A minibinder for a Brevibacterium Fido domain protein

The starting design is a 76-residue minibinder that lays its third helix against helices of a Fido domain-containing protein from Brevibacterium.

Target: MIEYLSVDLVIKIHDRESSAPLLEYGKLESAVLSPQTGYFGQVPYPTLFEKAAVLLSHIANAHAFLDGNKRCAWASCELFLLANGVELNLGTQSLVAFIEDEVVDNNLSVKEIAVWLSQRQA

Starting design: MTQEEKERAGIEFVRAVGAVNDKALASGLGPDSPENQGALRALLVQAESIPGSARTLDLKKFMIEKVYPNVKEAHQ

Predicted starting complex, target first:
């Protein structure tokens, strides 16, 4: 059974790291719920890491906060995996730069992000 | 600790946070009560017992902090 984050929890983790206001609650809500959203009897992202990747990507791209969206996306992804028993081993890697360059600018796919995350399990 | 043991311990910790939150809300006791403070300290000890990075421990402490706000909001 997979533990999912609430929208309220994601707002709280964002507010820990940024003073910027939430501008678009509905966009954030859509992003936070996306890992558990099914379509026409299909589960598009069935694995834990695919769900983490969806969460990361959608929060980063939703621009729901004035600032801190990428930090929020990353912290939410970390927290989601941790709530499901998985710790990431990232060393000194710049995670904000990864999100900016690969997730946002290069539009890296959910499956590609999931592989990237799975290779970095602690 | 093996990867499987860490995963199991992590899941058990998350379930423990939920159980403390549910009990605190049902009790009607405030966040400063000896019962709630004892439960939160027990969660912190449990979190510290699971090997992991400083970042991981910080995130577990954040989960414990969420129990505090939920109890405080319900009591107000």
């Amino acid at each position: 059974m997979i533990e999912y984050l609430s929208v309220d929890l994601v707002i709280k983790i964002h507010d820990r790291e940024s003073s910027a206001p939430l501008l678009e609650y509905g966009k954030l809500e859509s992003a936070v719920l996306s890992p558990q959203t099914g379509y026409f009897g299909q589960v598009p992202y069935p694995t834990l890491f695919e769900k983490a990747a969806v969460l990361l990507s959608h929060i980063a791209n939703a621009h729901a906060f004035l600032d801190g969206n990428k930090r929020c996306a990353w912290a939410s992804c970390e927290l989601f995996l941790l709530a499901n028993g998985v710790e990431l081993n990232l060393g000194t890697q710049s995670l904000v730069a990864f999100i900016e360059d690969e997730v946002v600018d290069n539009n890296l796919s959910v499956k590609e992000i999931a592989v990237w995350l799975s290779q970095r399990q602690a | 600790m093996t990867q499987e043991e860490k995963e199991r311990a992590g899941i058990e910790f998350v379930r423990a946070v939920g159980a403390v939150n549910d009990k605190a809300l049902a009790s009607g006791l405030g966040p400063d009560s000896p019962e709630n403070q004892g439960a939160l300290r027990a969660l912190l000890v449990q979190a510290e017992s699971i090997p992991g990075s400083a970042r991981t421990l910080d995130l577990k402490k954040f989960m414990i902090e969420k129990v505090y706000p939920n109890v405080k909001e319900a009591h107000q």

Binder residues L59, F62 and M63 cover a largely nonpolar patch that includes target L9, I13, L79 and L82. Around it, binder R55 and D58 form salt bridges, while S53 and T56 hydrogen-bond to E87 in a target loop. All structures and binding effects here are computed, and none has been tested by experiment. Each variant makes swaps in the working design, the best binder so far.

1. What follows from T56->L and P69->S, when T56 touches target L82 and hydrogen-bonds to E87, and P69 grazes target K12? The modelled interface deteriorates. No reliable pose emerges, perhaps because leucine lacks threonine's hydroxyl, though either swap could contribute.

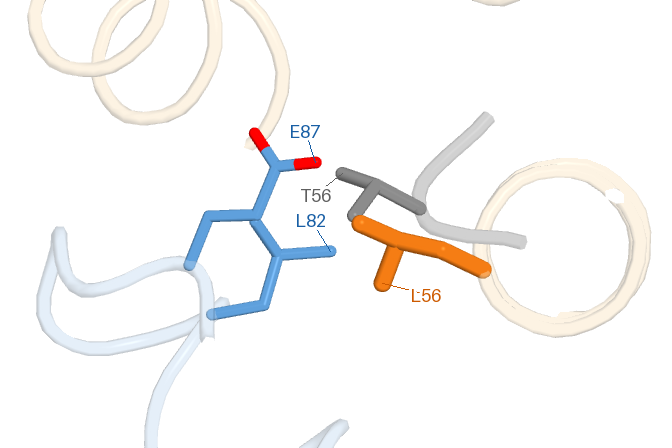
T56->L beside target L82 and E87, with the old side chain gray, the new one orange and target residues blue. The close-ups each come from a single predicted structure, whose polar contacts are dashed; the text follows the consensus of the predictions, so the two can differ.

2. Binder L59 rests on target E78 and L82, and F62 on target L9, K12, I13, R16 and L79, so how do L59->M and F62->Q fare? Predicted affinity is lower, and the binder's placement is uncertain. Polar glutamine probably suits this patch less than an aromatic ring does.

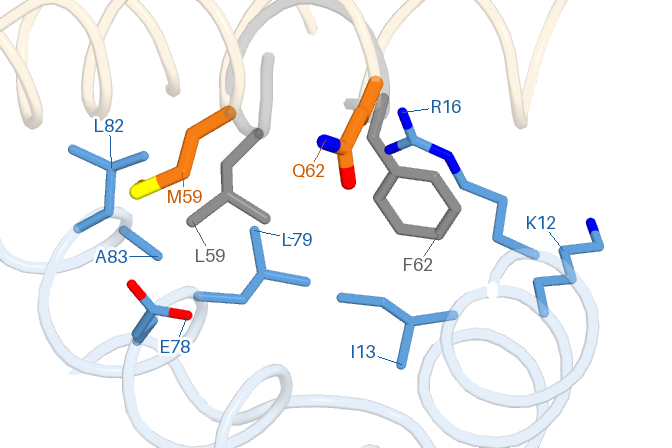
F62->Q and L59->M, overlaid on the earlier pose, near target I13, R16, L79 and L82.

3. What about Q3->R and P69->L, where the old residues merely brush target A122 and K12, respectively? The pair is predicted to boost binding greatly, and both swaps enter the working design. R3 hydrogen-bonds to the backbone of target A122, while L69 makes no lasting contact. Arginine's reach may explain the gain, but neither swap is tested alone.

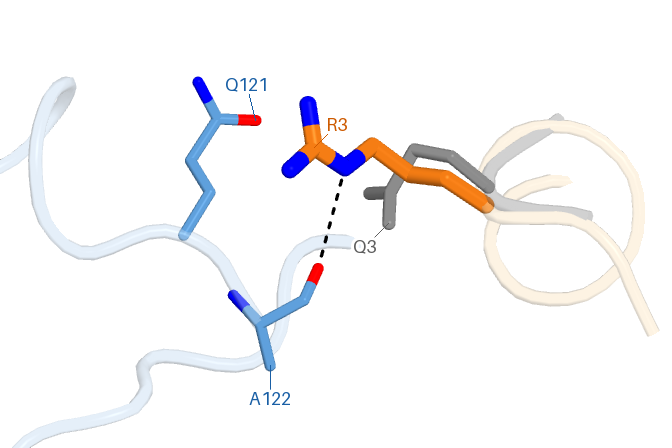
Q3->R beside target Q121 and A122.

4. How does L59->F change things where leucine meets target E78 and L82? The modelled interface deteriorates sharply. The ring adds target A75 and L79 to those contacts, but binder R55 loses its salt bridge to target E17, and binder M63 leaves target A83. The extra bulk seems to displace its neighbours, so touching more need not mean fitting better.

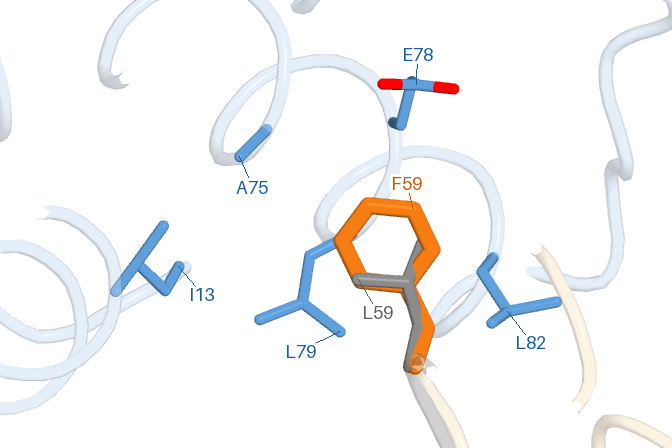
L59->F among target A75, E78, L79 and L82.

5. What does T56->L do alone, replacing the threonine that lies against target L82 and bonds to E87? Predicted affinity is much lower, with no dependable pose. This time the swap is isolated, which suggests that the site needs threonine's hydroxyl, its small size, or both.

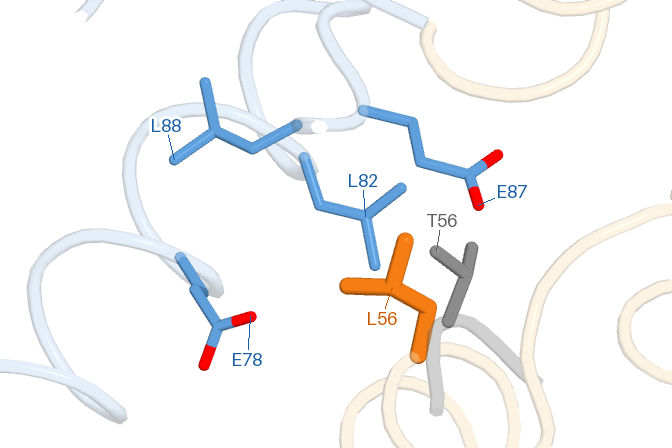
T56->L near target E78, L82, E87 and L88.

6. With binder R55 bridging to target E17 and E78, and F62 covering the patch around target I13, what comes of R55->E and F62->V? They are predicted to diminish binding severely. The model cannot place the binder with confidence, plausibly because an acid now faces acids and valine covers too little surface.

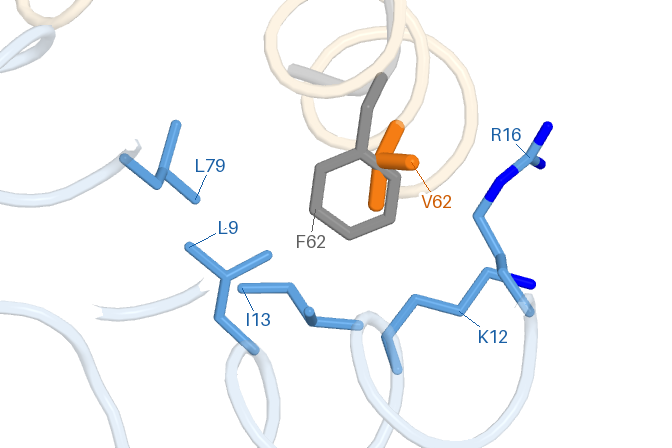
F62->V facing target L9, K12, I13, R16 and L79.

7. How do G52->A and E73->R play out, given that G52 only skims target E87, and E73 target K12? Predicted affinity is far lower. A52 still skims E87, while R73 forms a salt bridge with target D8 but sits near the positive K12. Repulsion or the loss of glycine's loop flexibility may outweigh the new bridge.

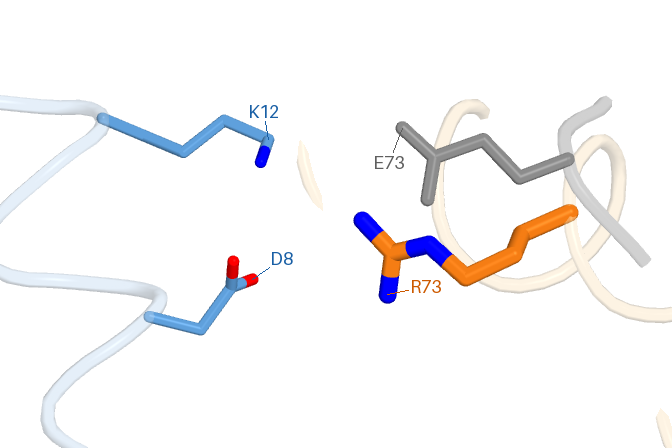
E73->R near target D8 and K12.

8. What happens with F62->I and M63->L, where F62 spans the nonpolar patch and M63 contacts target L79, L82 and A83? The modelled interface deteriorates badly. I62 retains only target I13 and R16, and L63 only L79. Binder R3 also loses target A122, and binder L59 loses target L82. Shape appears to matter here as well as hydrophobicity.

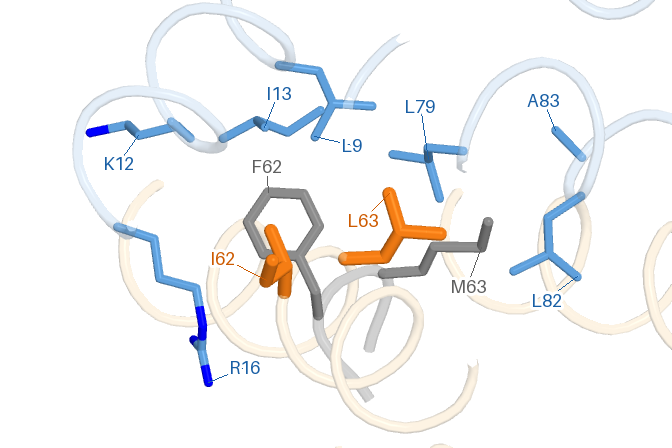
F62->I and M63->L against target I13, R16, L79, L82 and A83.

9. Binder R3 bonds to the target's A122 backbone and R55 pairs with target E17 and E78, so where do R3->E and R55->K lead? Predicted affinity is much lower, and the pose is unresolved. Glutamate cannot donate arginine's hydrogen bond, and lysine keeps the charge without the forked tip, so either could be responsible.

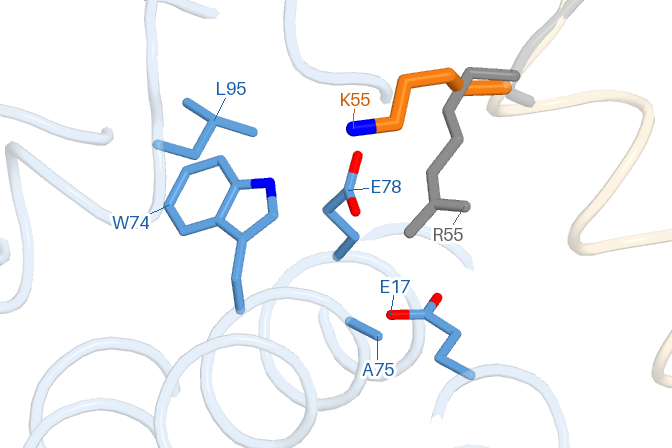
R55->K, overlaid on the earlier pose, near target E17 and E78.

10. What if L59->V shrinks the side chain on target E78 and L82 while F62->W enlarges the ring on target I13 and L79? This is predicted to diminish binding greatly. No convincing pose remains, suggesting that volume cannot simply be traded between these sites.

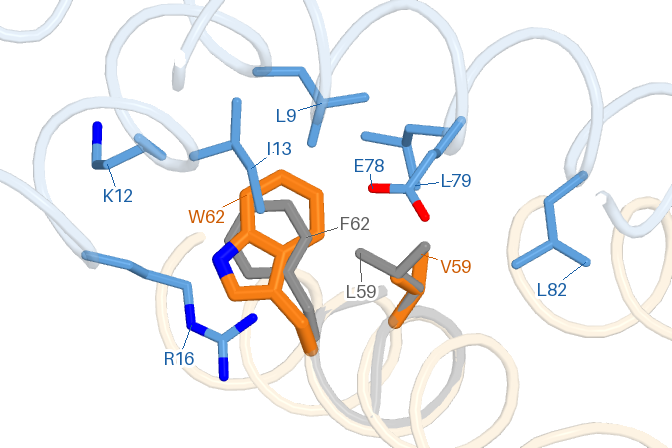
F62->W and L59->V, overlaid on the earlier pose, near target I13, E78, L79 and L82.

11. And if F62->W, on that same patch, comes with R3->Q, at the bond to target A122? Again predicted affinity is far lower, with no settled placement. Tryptophan may be too large, although giving up R3 clouds that inference.

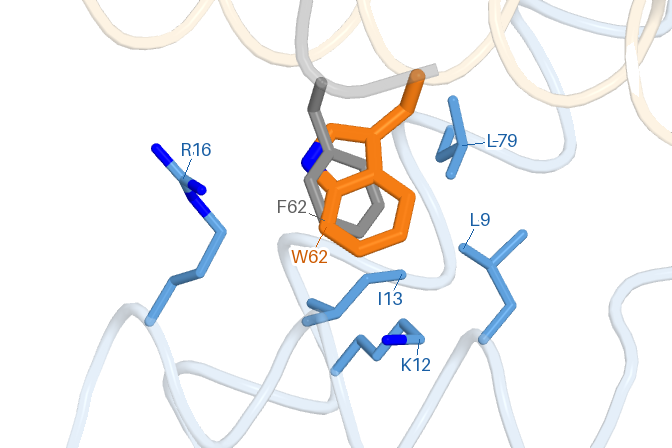
F62->W among target L9, K12, I13, R16 and L79.

12. How much does P51->K matter, when this loop proline hardly reaches target E87? The modelled interface deteriorates steeply. Lysine makes the same faint contact, so the contacts offer no explanation. Proline's rigidity may help shape the loop.

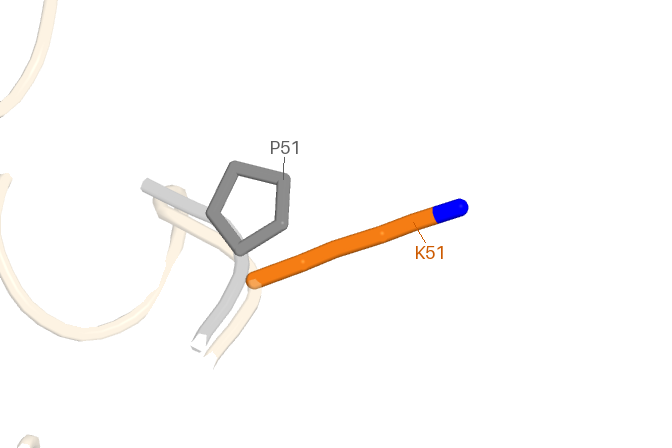
P51->K, with no target residue close enough to draw.

13. What is the effect of R55->E alone, at the salt bridges to target E17 and E78? It is predicted to diminish binding strongly, leaving no trustworthy pose. Charge reversal beside the target's glutamates is the likely cause.

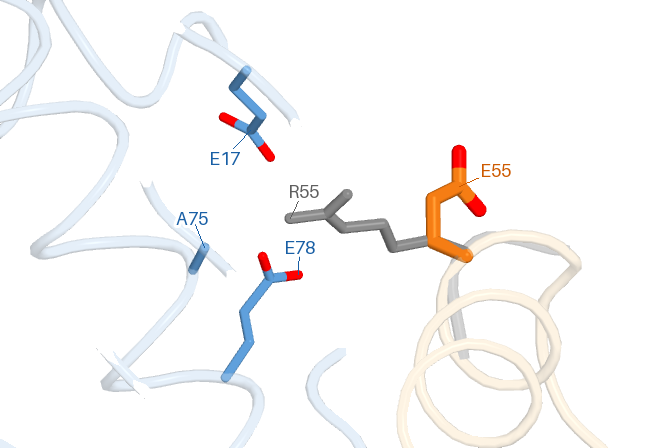
R55->E, overlaid on the earlier pose, near target E17, A75 and E78.

14. How do R3->Y and R55->I compare with the arginines that engage target A122 and the E17 and E78 pair? Predicted affinity is much lower, and the binder's position is in doubt. Isoleucine cannot form salt bridges, which may account for part of the loss.

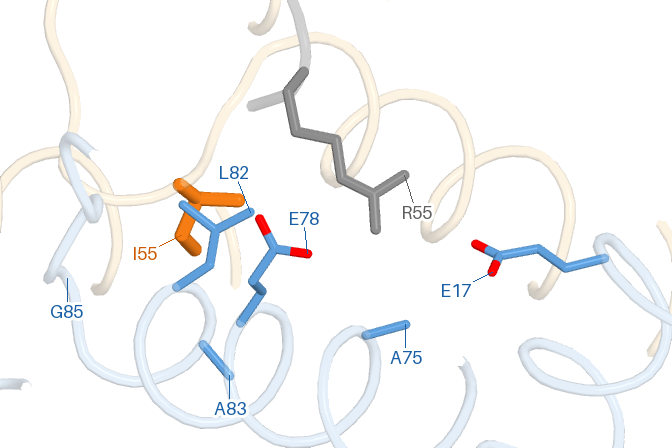
R55->I, overlaid on the earlier pose, near target E17, E78 and L82.

15. Binder K66 lies against target D8, L9 and K12 and forms a salt bridge with D8, so what does K66->A do? The modelled interface improves, and A66 joins the working design. Alanine only brushes target L9 and K12, but binder L69 now rests on K12 and binder N70 hydrogen-bonds to it. Removing a long, positive neighbour may free K12 for these contacts. That apparently outweighs binder M63 losing target A83 and binder E73 nearing the like-charged target D8.

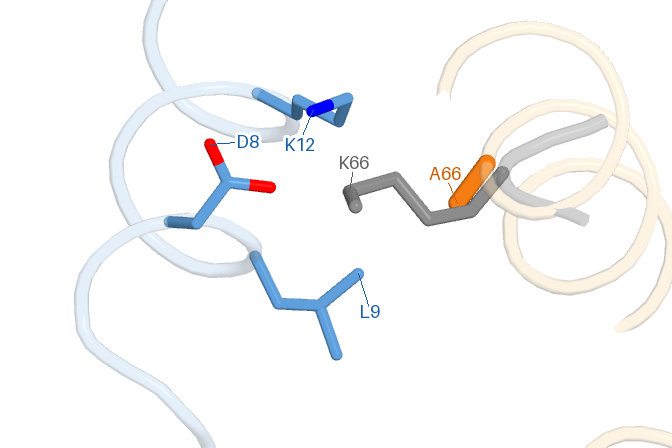
K66->A beside target D8, L9 and K12.

16. What results from R55->E and L59->M, with R55 now paired with target E78 near R16, and L59 on target E78 and L82? Predicted affinity is far lower. E55 holds no stable contact, and M59 shifts to target A75, E78 and L79. The lost salt bridge is a likely cause, given how R55->E fares alone.

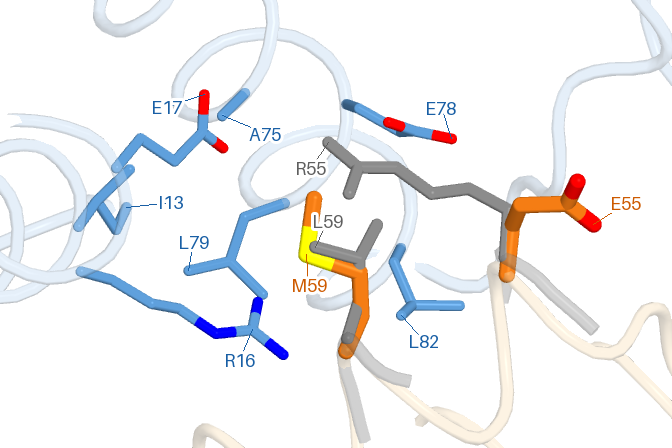
L59->M and R55->E near target R16, E17, A75, E78 and L79.

17. How about A39->P, at a site with no lasting target contact, plus T56->M, where threonine meets target L82 and E87? The pair is predicted to diminish binding. P39 stays out of contact, and M56 touches target E87 without a hydrogen bond. Binder K60 gains a salt bridge to E87, but binder S53 loses its hydrogen bonds there. Those losses probably hurt, and proline may also distort the second helix.

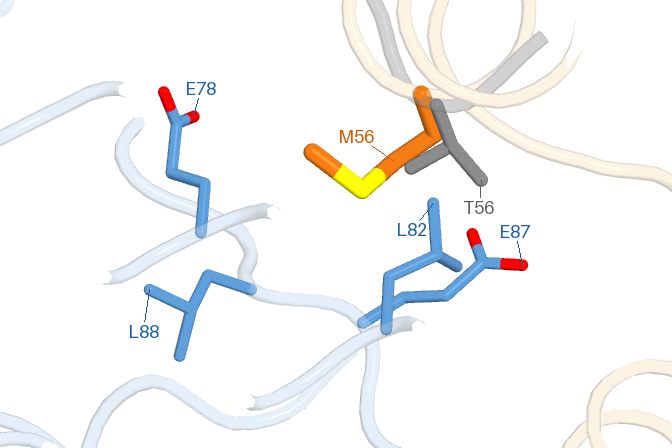
T56->M near target E78, L82, E87 and L88.

18. What does G52->R bring to a loop position that just grazes target E87? The modelled interface deteriorates severely, with no clear pose. Since the variant carrying A52 also ranks poorly, the loop may need a backbone shape that glycine adopts most easily.

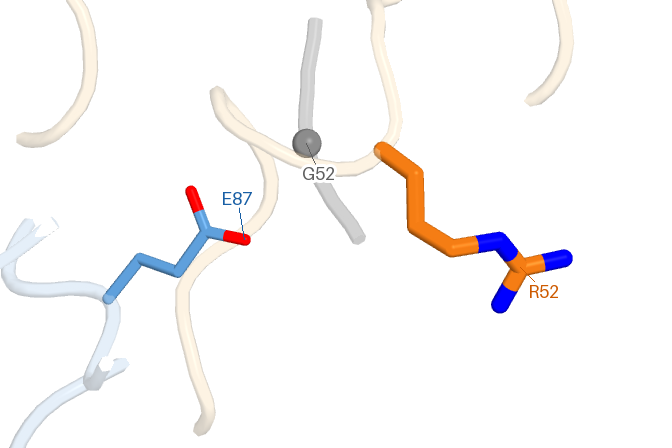
G52->R, overlaid on the earlier pose, near target E87.

19. Binder G10 has no regular target partner and S53 hydrogen-bonds to target E87, so what follows from G10->R and S53->R? Predicted affinity is higher, and both swaps are kept. R10 lies against target L82, G85 and E87, bonding to the G85 backbone and forming a salt bridge with E87. R53 preserves the backbone bond to target E87 and adds a hydrogen bond to N89. Together they seem to grip the target loop more fully, though their shares cannot be separated.

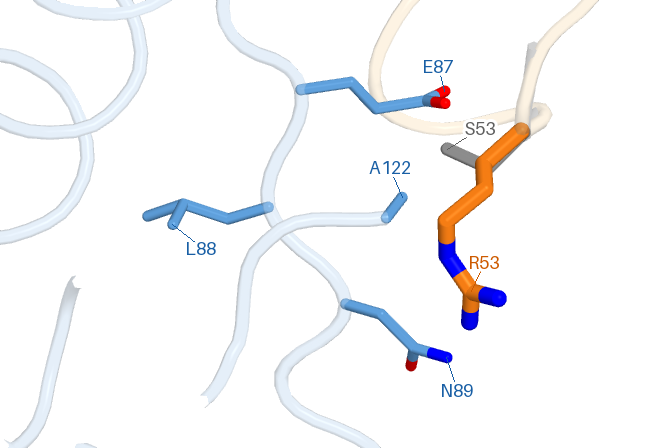
S53->R beside target E87, L88, N89 and A122.

This variant is the best overall. It carries Q3->R, G10->R, S53->R, K66->A and P69->L, has a confidently modelled interface, and ranks far above the start.

Final design: MTREEKERARIEFVRAVGAVNDKALASGLGPDSPENQGALRALLVQAESIPGRARTLDLKKFMIEAVYLNVKEAHQ

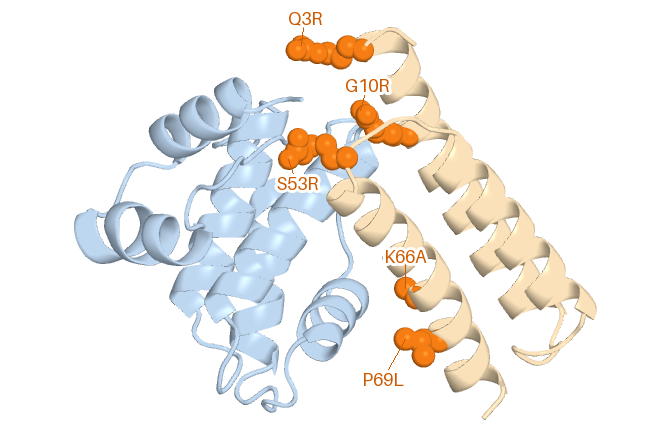
The final complex, with the target pale blue, the binder pale orange and side chains that differ from the start as orange spheres.

So what does this target want? The predictions favor a closely fitted core of binder L59, F62 and M63 on its nonpolar patch, since variants with larger, smaller or more polar residues there all rank lower. Beside the core, they favor binder R55 facing target E78 and the small, hydrogen-bonding T56 facing target E87, with binder D58 still paired to target R16.

At the rim, the favored designs use arginines at binder positions 3, 10 and 53 to reach the target's loop and chain end, and a small residue at binder position 66 to leave room around target K12. The predictions argue against an acid at binder position 55, a bulky nonpolar residue at 56, and replacing the binder's P51 or G52, however little those two touch the target.